The target was the CAP-Gly domain-containing protein from Mucilaginibacter oryzae.

Target sequence: MNNENLAVGTRLRYTGKLFEGFDPQVPQAVFLGYDSNSWTGIWINYRGVVRFVSLSDIEVDKPLTEQ

Starting nanobody (VHH), numbered sequentially along the chain: QVQLVESGGGLVQAGDSLRLSCAASGRTSRIYFMAWFRQAPGKEREFVAAIFLPFGVTYYADSVRGRFTISKDNAKNTVNLRMNSLKSEDTAIYYCAALEGGRALRPTSPDQYDYWGQGTQVTVSS

Modelled complex:
């Protein structure tokens, strides 16, 4: 996996612990940004809910990066 | 400890544009969403638009998508709603709302919002 910063709008797959409302058959989410107050915290949009998660909880849905 | 004050409402004709503003004051550093909701007589309050303040990401009700634009002005600590192509069904009291942070935020749910303004009337005549 590349160590480059994620761009806003990057399509992700959520791979972390299950949370209320998570459907394993619909793991797609959208990257919104890095949290300014944590080292690994990020914000994602999962099916209309804005969630705080860890970088370790996601993978890029398409491995090719667009720059 | 957050106060919200709406402005910009009024009487306009169908097809016109109008700009609403919401000024936030007090302890605003923990506010993650600001939103507009509206309520027409005899109807429940409905979501219009929201903005996720840390990154400017916007959300819209289907009935206003493409016609309304929510934006923030960080210098003035305000959020604006530009309303274009107004229709008679847009007639309502428009409320500004603010949502304090958490780990899972549902911007379209009015029960999630912690602070509310007094509302500003928008009337669209044909």
């Amino acid at each position: 996996m590349n160590n480059e910063n994620l761009a806003v709008g990057t399509r992700l797959r959520y791979t972390g612990k299950l949370f209320e409302g998570f459907d394993p058959q619909v793991p797609q989410a959208v990257f919104l940004g890095y949290d300014s107050n944590s080292w690994t915290g990020i914000w994602i949009n999962y099916r209309g809910v804005v969630r705080f998660v860890s970088l370790s909880d996601i993978e890029v849905d398409k491995p090719l990066t667009e720059q | 400890q957050v106060q919200l004050v709406e402005s910009g409402g009024g009487l306009v004709q169908a097809g016109d544009s109008l700009r609403l503003s919401c000024a936030a004051s007090g302890r605003t550093s923990r506010i993650y969403f600001m939103a507009w909701f509206r309520q027409a007589p005899g109807k429940e309050r409905e979501f219009v638009a929201a903005i996720f303040l840390p990154f400017g990401v916007t959300y819209y009700a289907d009935s206003v998508r493409g016609r309304f634009t929510i934006s923030k002005d960080n210098a003035k600590n305000t959020v604006n709603l530009r309303m274009n192509s107004l229709k008679s069904e847009d007639t309502a009291i428009y409320y500004c709302a603010a949502l304090e942070g958490g780990r899972a935020l549902r911007p379209t749910s009015p029960d999630q919002y912690d602070y509310w303004g007094q509302g500003t009337q928008v009337t669209v005549s044909s």

All structures and changes in binding described here were computed, and none was measured.

## Variant 1: F33L, V57W, A104I

This variant behaved in prediction as a poorer binder than its parent, the starting design. In the parent, binder Phe33 (CDR1) lay against target Val50, Val57 (CDR2) against target Leu32, and Ala104 (CDR3) against target Arg51. The substitutions removed one ring and enlarged two small side chains, which may have spoiled the fit. The variant could not be placed reliably on the target, and no single cause could be identified.

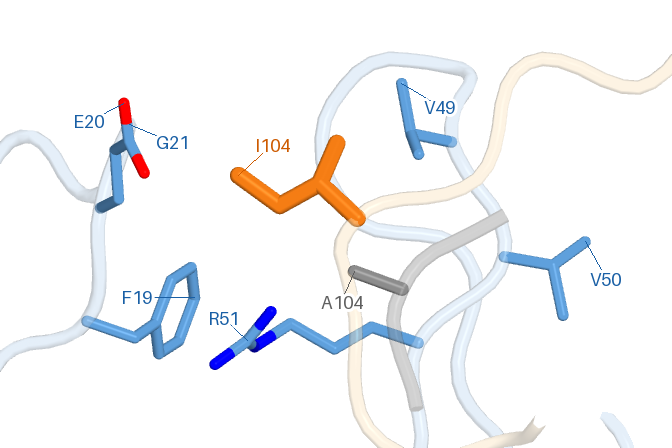
A104I near target Val49, Val50 and Arg51, with the old side chain gray, the new one orange and target residues blue. The close-ups each come from a single predicted structure, whose polar contacts are dashed; a bond that most other predictions lack is treated as absent in the text.

## Variant 2: Y59L, G102K, L105T

These substitutions loosened the predicted hold on the target. Binder Tyr59 (CDR2) had formed a hydrogen bond with target Asn45, which leucine's side chain cannot do. In CDR3, Gly102 had only grazed target Trp43, while Leu105 had shared a backbone hydrogen bond with target Val50. Replacing glycine restricts a loop and might have disturbed that pairing, but the variant's binding geometry was too uncertain to tell.

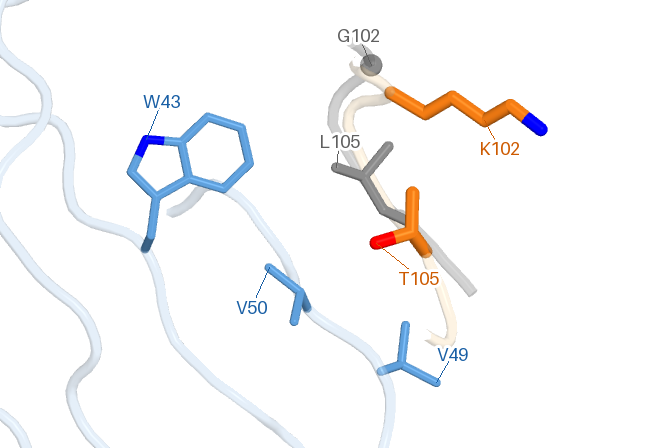
L105T and G102K beside target Trp43, Val49 and Val50.

## Variant 3: F55H, R106L

For this variant, predicted affinity fell relative to the parent. Binder Phe55 (CDR2) had covered target Leu32, Gly33, Tyr34 and Trp43, a largely nonpolar patch that may suit histidine less well. Binder Arg106 (CDR3) had rested on target Val49, close to the like charge of target Arg51. Any relief of that repulsion by leucine was not enough, and no dependable complex emerged. The starting design remained the parent.

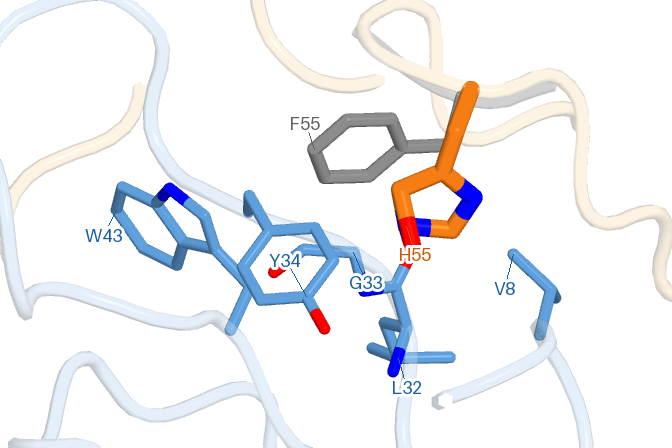
F55H with target Leu32, Gly33, Tyr34 and Trp43.

## Variant 4: P54R, F55L, L105I

The model indicated improved binding for this combination. Binder Pro54 (CDR2) had made no lasting contact, whereas Arg54 formed a salt bridge with target Asp35. Leu55 still covered target Leu32, Gly33 and Trp43, though no longer Tyr34, and Ile105 kept the backbone hydrogen bond to target Val50.

Elsewhere, binder Val57, Tyr59 and Arg106 eased away from target Leu32, Asn45 and Val49, respectively. The new charge pair plausibly outweighed these losses, although this variant alone could not show it. All three substitutions passed into the new parent.

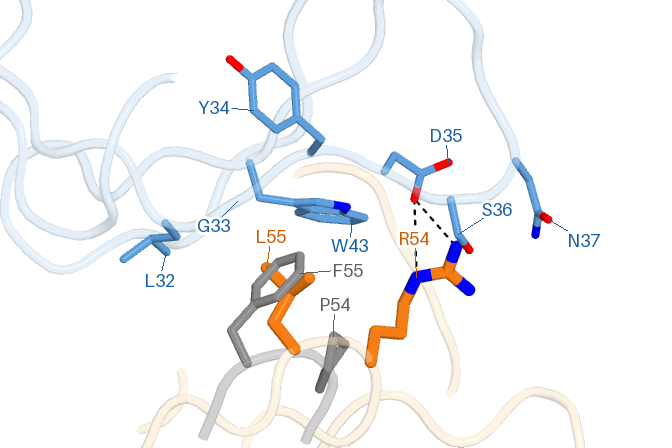
F55L and P54R with target Leu32, Gly33, Asp35 and Trp43.

## Variant 5: R54S

When R54S was applied, the predicted interaction weakened sharply, and no reliable binding arrangement remained. Serine is short and uncharged, so it could not replace the salt bridge from binder Arg54 to target Asp35. As the only substitution, it showed that the parent depended on this arginine in the model, probably for its reach and charge.

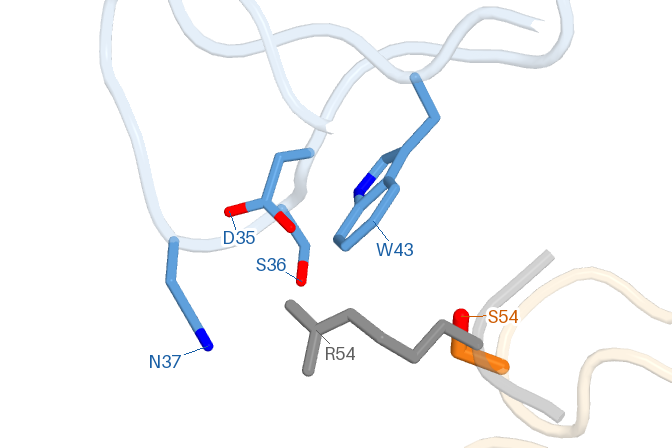
R54S, laid onto the parent's pose, near target Asp35 and Trp43.

## Variant 6: R103M, R106Y

This variant behaved as a severely compromised binder in the model, with no well-defined position on the target. Binder Arg103 (CDR3) had lain against target Phe52 and paired with its backbone, while Arg106 had only brushed target Arg47, Gly48 and Val49. Methionine can in principle keep a backbone bond, so the old contacts offered no clear explanation, and the two effects could not be separated.

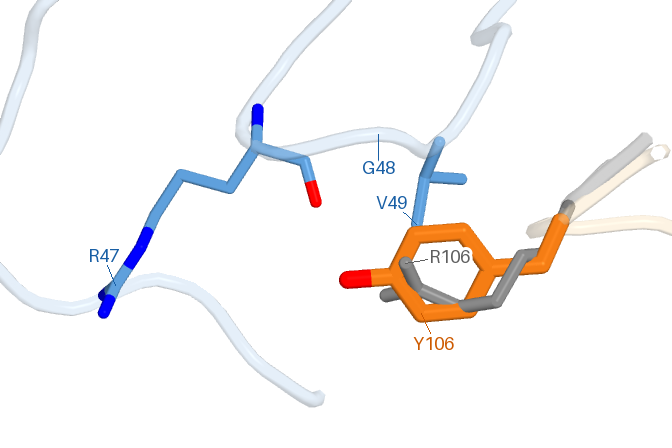
R106Y, laid onto the parent's pose, beside target Arg47, Gly48 and Val49.

## Variant 7: Y32D, L55F, R106N

These substitutions left the predicted hold much looser. Binder Tyr32 (CDR1) had leaned on target Trp43, where aspartate would put a charge beside an aromatic ring. L55F restored the starting residue over the target's Leu32 patch, and R106N shortened a side chain that had made only light contact. The charge was a possible culprit, but the variant had no trustworthy bound structure to confirm it.

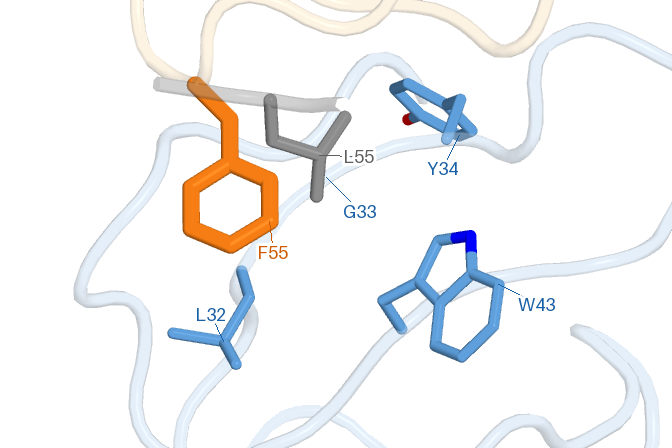
L55F with target Leu32, Gly33, Tyr34 and Trp43.

## Variant 8: L55A, P107I

For this pair, computed affinity fell steeply, and the binder's placement became uncertain. Binder Leu55 had covered target Leu32, Gly33 and Trp43, and alanine offers far less nonpolar surface. Binder Pro107 (CDR3) had sat against target Val50, and isoleucine lacks the ring that restrains the backbone. Lost packing, a more mobile loop or both may have been responsible.

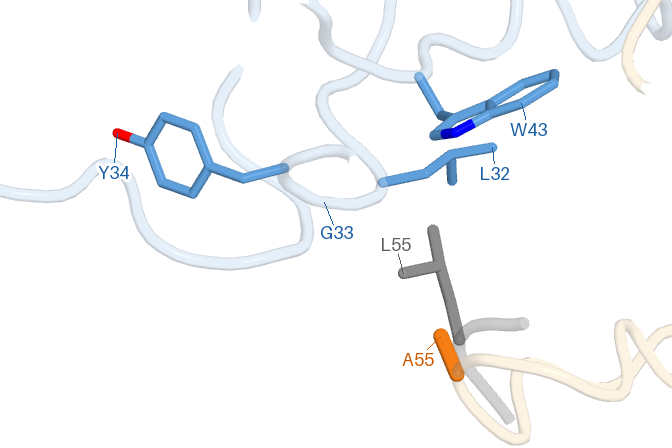
L55A, laid onto the parent's pose, over target Leu32, Gly33 and Trp43.

## Variant 9: Y32L, Y59F

Here the model gave greatly improved binding. Binder Tyr59 had been only loosely near target Leu32, Asn45 and Val50, its hydrogen bond lost since variant 4. Phe59, without the hydroxyl, settled against target Val50. The binder's new Leu32 merely skimmed target Trp43, where tyrosine had packed.

Binder Val57 also regained target Leu32, and Arg106 regained target Val49. The pair may have let the binder seat more closely, though the gain could not be assigned to either substitution. Both were carried forward in the new parent.

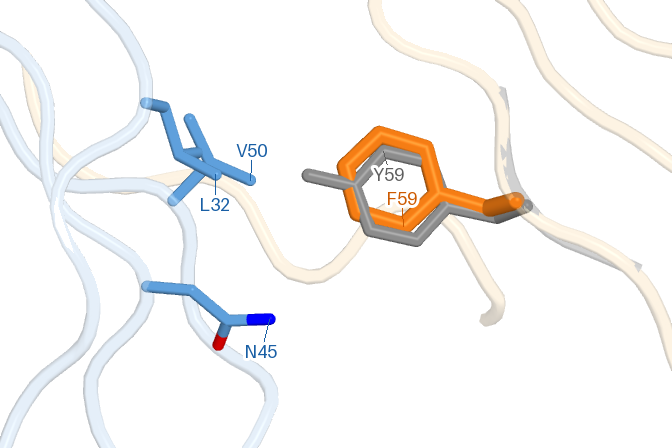
Y59F with target Leu32, Asn45 and Val50.

## Variant 10: V57P, R103K

With these substitutions, the interaction was predicted to weaken greatly. Binder Pro57 still touched target Leu32, and Lys103 kept both the packing and the backbone bond with target Phe52. However, binder Leu55 lost its contact with target Leu32. Proline may have distorted CDR2, but so small a change in contacts did not fully explain the decline.

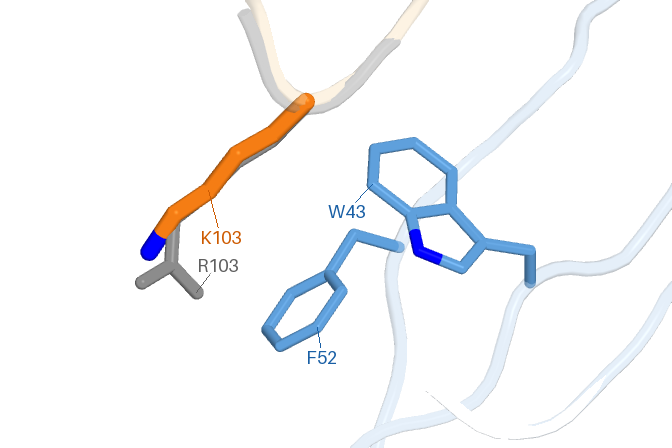
R103K beside target Trp43 and Phe52.

## Variant 11: F52L, R103D, R106Y

This variant behaved in prediction as a far poorer binder and could not be docked with confidence. The binder's Phe52 (CDR2) had spanned target Trp43 and Val50, which the smaller leucine might do less well. Aspartate replaced the long binder Arg103 side chain that lay on the target's Phe52. Tyrosine displaced binder Arg106, which in this parent packed against target Val49 and hydrogen-bonded to the backbone of target Arg47. Any of these changes could have contributed.

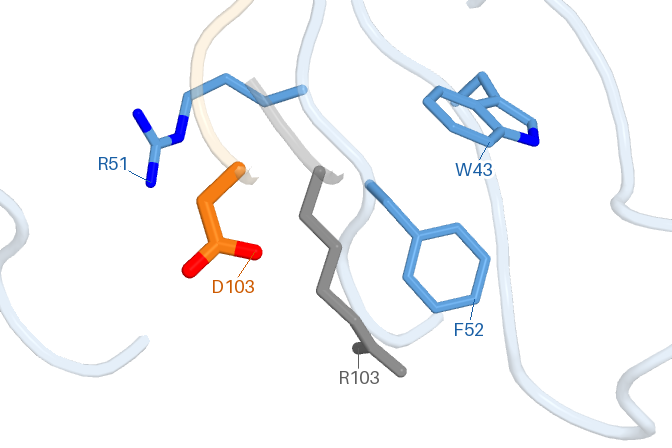
R103D with target Trp43, Arg51 and Phe52.

## Variant 12: L99R

L99R tightened the predicted hold on the target. Neither leucine nor arginine at this binder CDR3 position made a persistent contact, so the interface did not explain the gain. An indirect effect on loop shape or overall charge was possible. The variant became the parent.

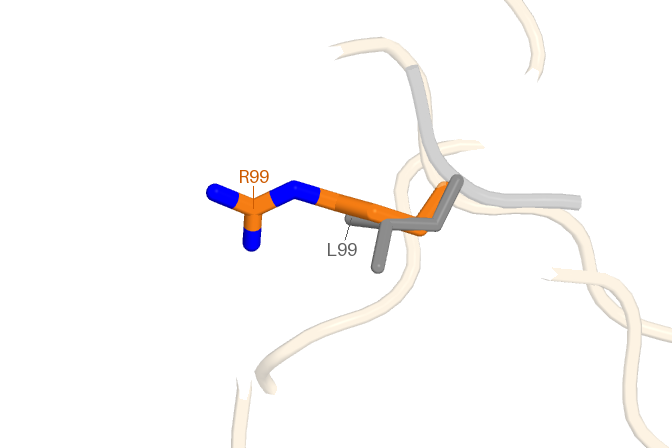
L99R, with no target residue close enough to be drawn.

## Variant 13: F33Y

For F33Y, predicted affinity dropped far below that of the parent. Binder Tyr33 still lay against target Val50, as phenylalanine had, but the binder shifted on the target. The only chemical difference was a hydroxyl, which suggested that this site had no room or no hydrogen-bonding partner for it. Even a conservative substitution could therefore be costly.

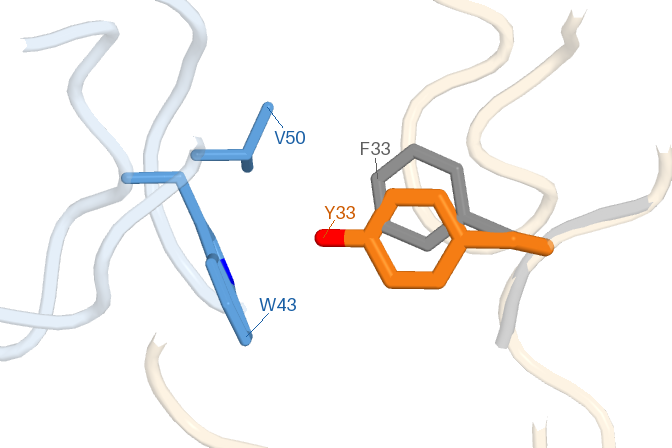
F33Y near target Trp43 and Val50.

## Variant 14: R54A, R106N

The model indicated impaired binding for this pair. Binder Arg54 had formed its salt bridge with target Asp35 and also lain against target Trp43, whereas alanine made no stable contact. Binder Asn106 lost the hydrogen bond to the backbone of target Arg47 and only grazed target Gly48 and Val49. Both replacements appeared too short to reach the arginines' partners. The result agreed with variant 5, although this decline from a later parent was milder.

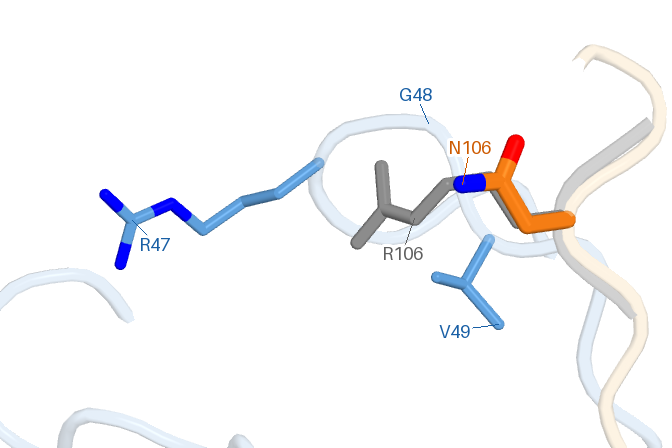
R106N beside target Arg47, Gly48 and Val49.

## Variant 15: F52L, R54L, F59S

When these substitutions were applied, predicted binding weakened severely and no credible complex was found. Binder Phe52 had packed against target Trp43 and Val50, and binder Phe59 against Val50, so two rings left the same nonpolar surface. Binder Leu54 also could not form the salt bridge with target Asp35. The losses probably compounded, but their shares were unknown.

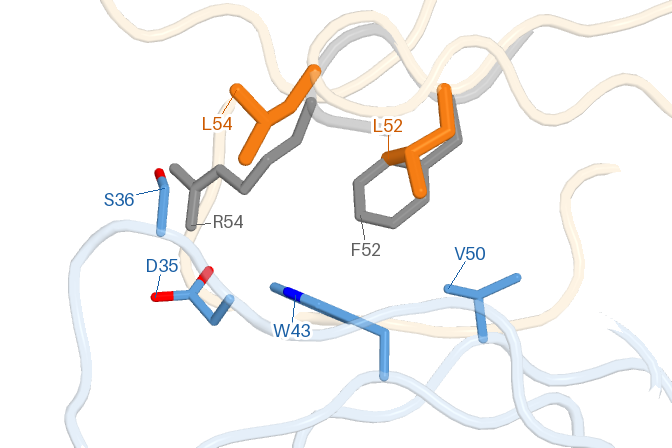
F52L and R54L, laid onto the parent's pose, with target Asp35, Trp43 and Val50.

## Variant 16: V57L, T58M, R103M

This variant behaved in the model as roughly equivalent to the parent, which was retained. Binder Leu57 kept the contact with target Leu32, and binder position 58 (CDR2) stayed uninvolved. Binder Met103 preserved both the packing and the backbone bond with target Phe52. A positive charge at 103 thus seemed dispensable here, which cast suspicion on R106Y in variant 6, although the parents differed.

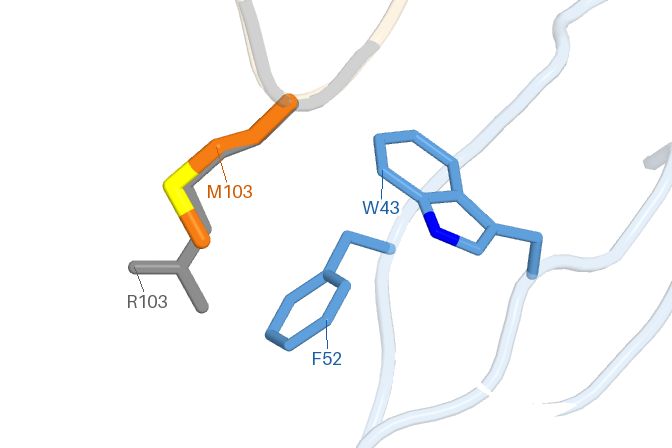
R103M beside target Trp43 and Phe52.

## The final design and the target's preferences

The best design was variant 12, which carried Y32L, P54R, F55L, Y59F, L99R and L105I. It was predicted to bind far better than the starting design, with moderate confidence in the modelled interface.

Final sequence: QVQLVESGGGLVQAGDSLRLSCAASGRTSRILFMAWFRQAPGKEREFVAAIFLRLGVTFYADSVRGRFTISKDNAKNTVNLRMNSLKSEDTAIYYCAAREGGRAIRPTSPDQYDYWGQGTQVTVSS

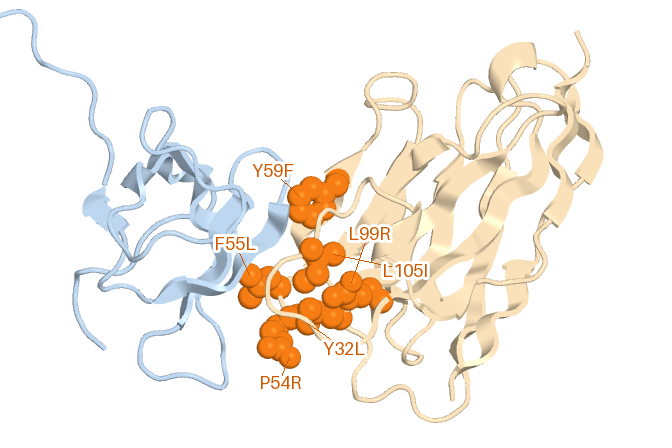
The final complex, with the target pale blue, the binder pale orange and the side chains that differ from the start shown as orange spheres.

The predictions favored nonpolar cover for the target's strands. Binder Phe33, Phe52, Phe59 and Pro107 gathered around target Val50, with binder Phe52 also reaching target Trp43. Binder Leu55 and Val57 covered target Leu32, and leucine at 57 appeared acceptable too. Beside this surface, the predictions favored a long, positive side chain at binder position 54 to pair with target Asp35.

In CDR3, the favored design made backbone hydrogen bonds from binder positions 103 and 105 to target Phe52 and Val50. Arginine or methionine suited 103, Ala104 lay against target Arg51, and Arg106 reached the target loop at Arg47 and Gly48. Binder Arg99 was favored without any direct contact.

The clearest things to avoid, according to the predictions, were a hydroxyl on the ring at binder position 33 and loss of the arginine at 54. Aspartate at 32, leucine at 52, alanine or histidine at 55, proline at 57 and every tested replacement of Arg106 also appeared only in poorer variants, but always alongside other substitutions, so those warnings were less certain.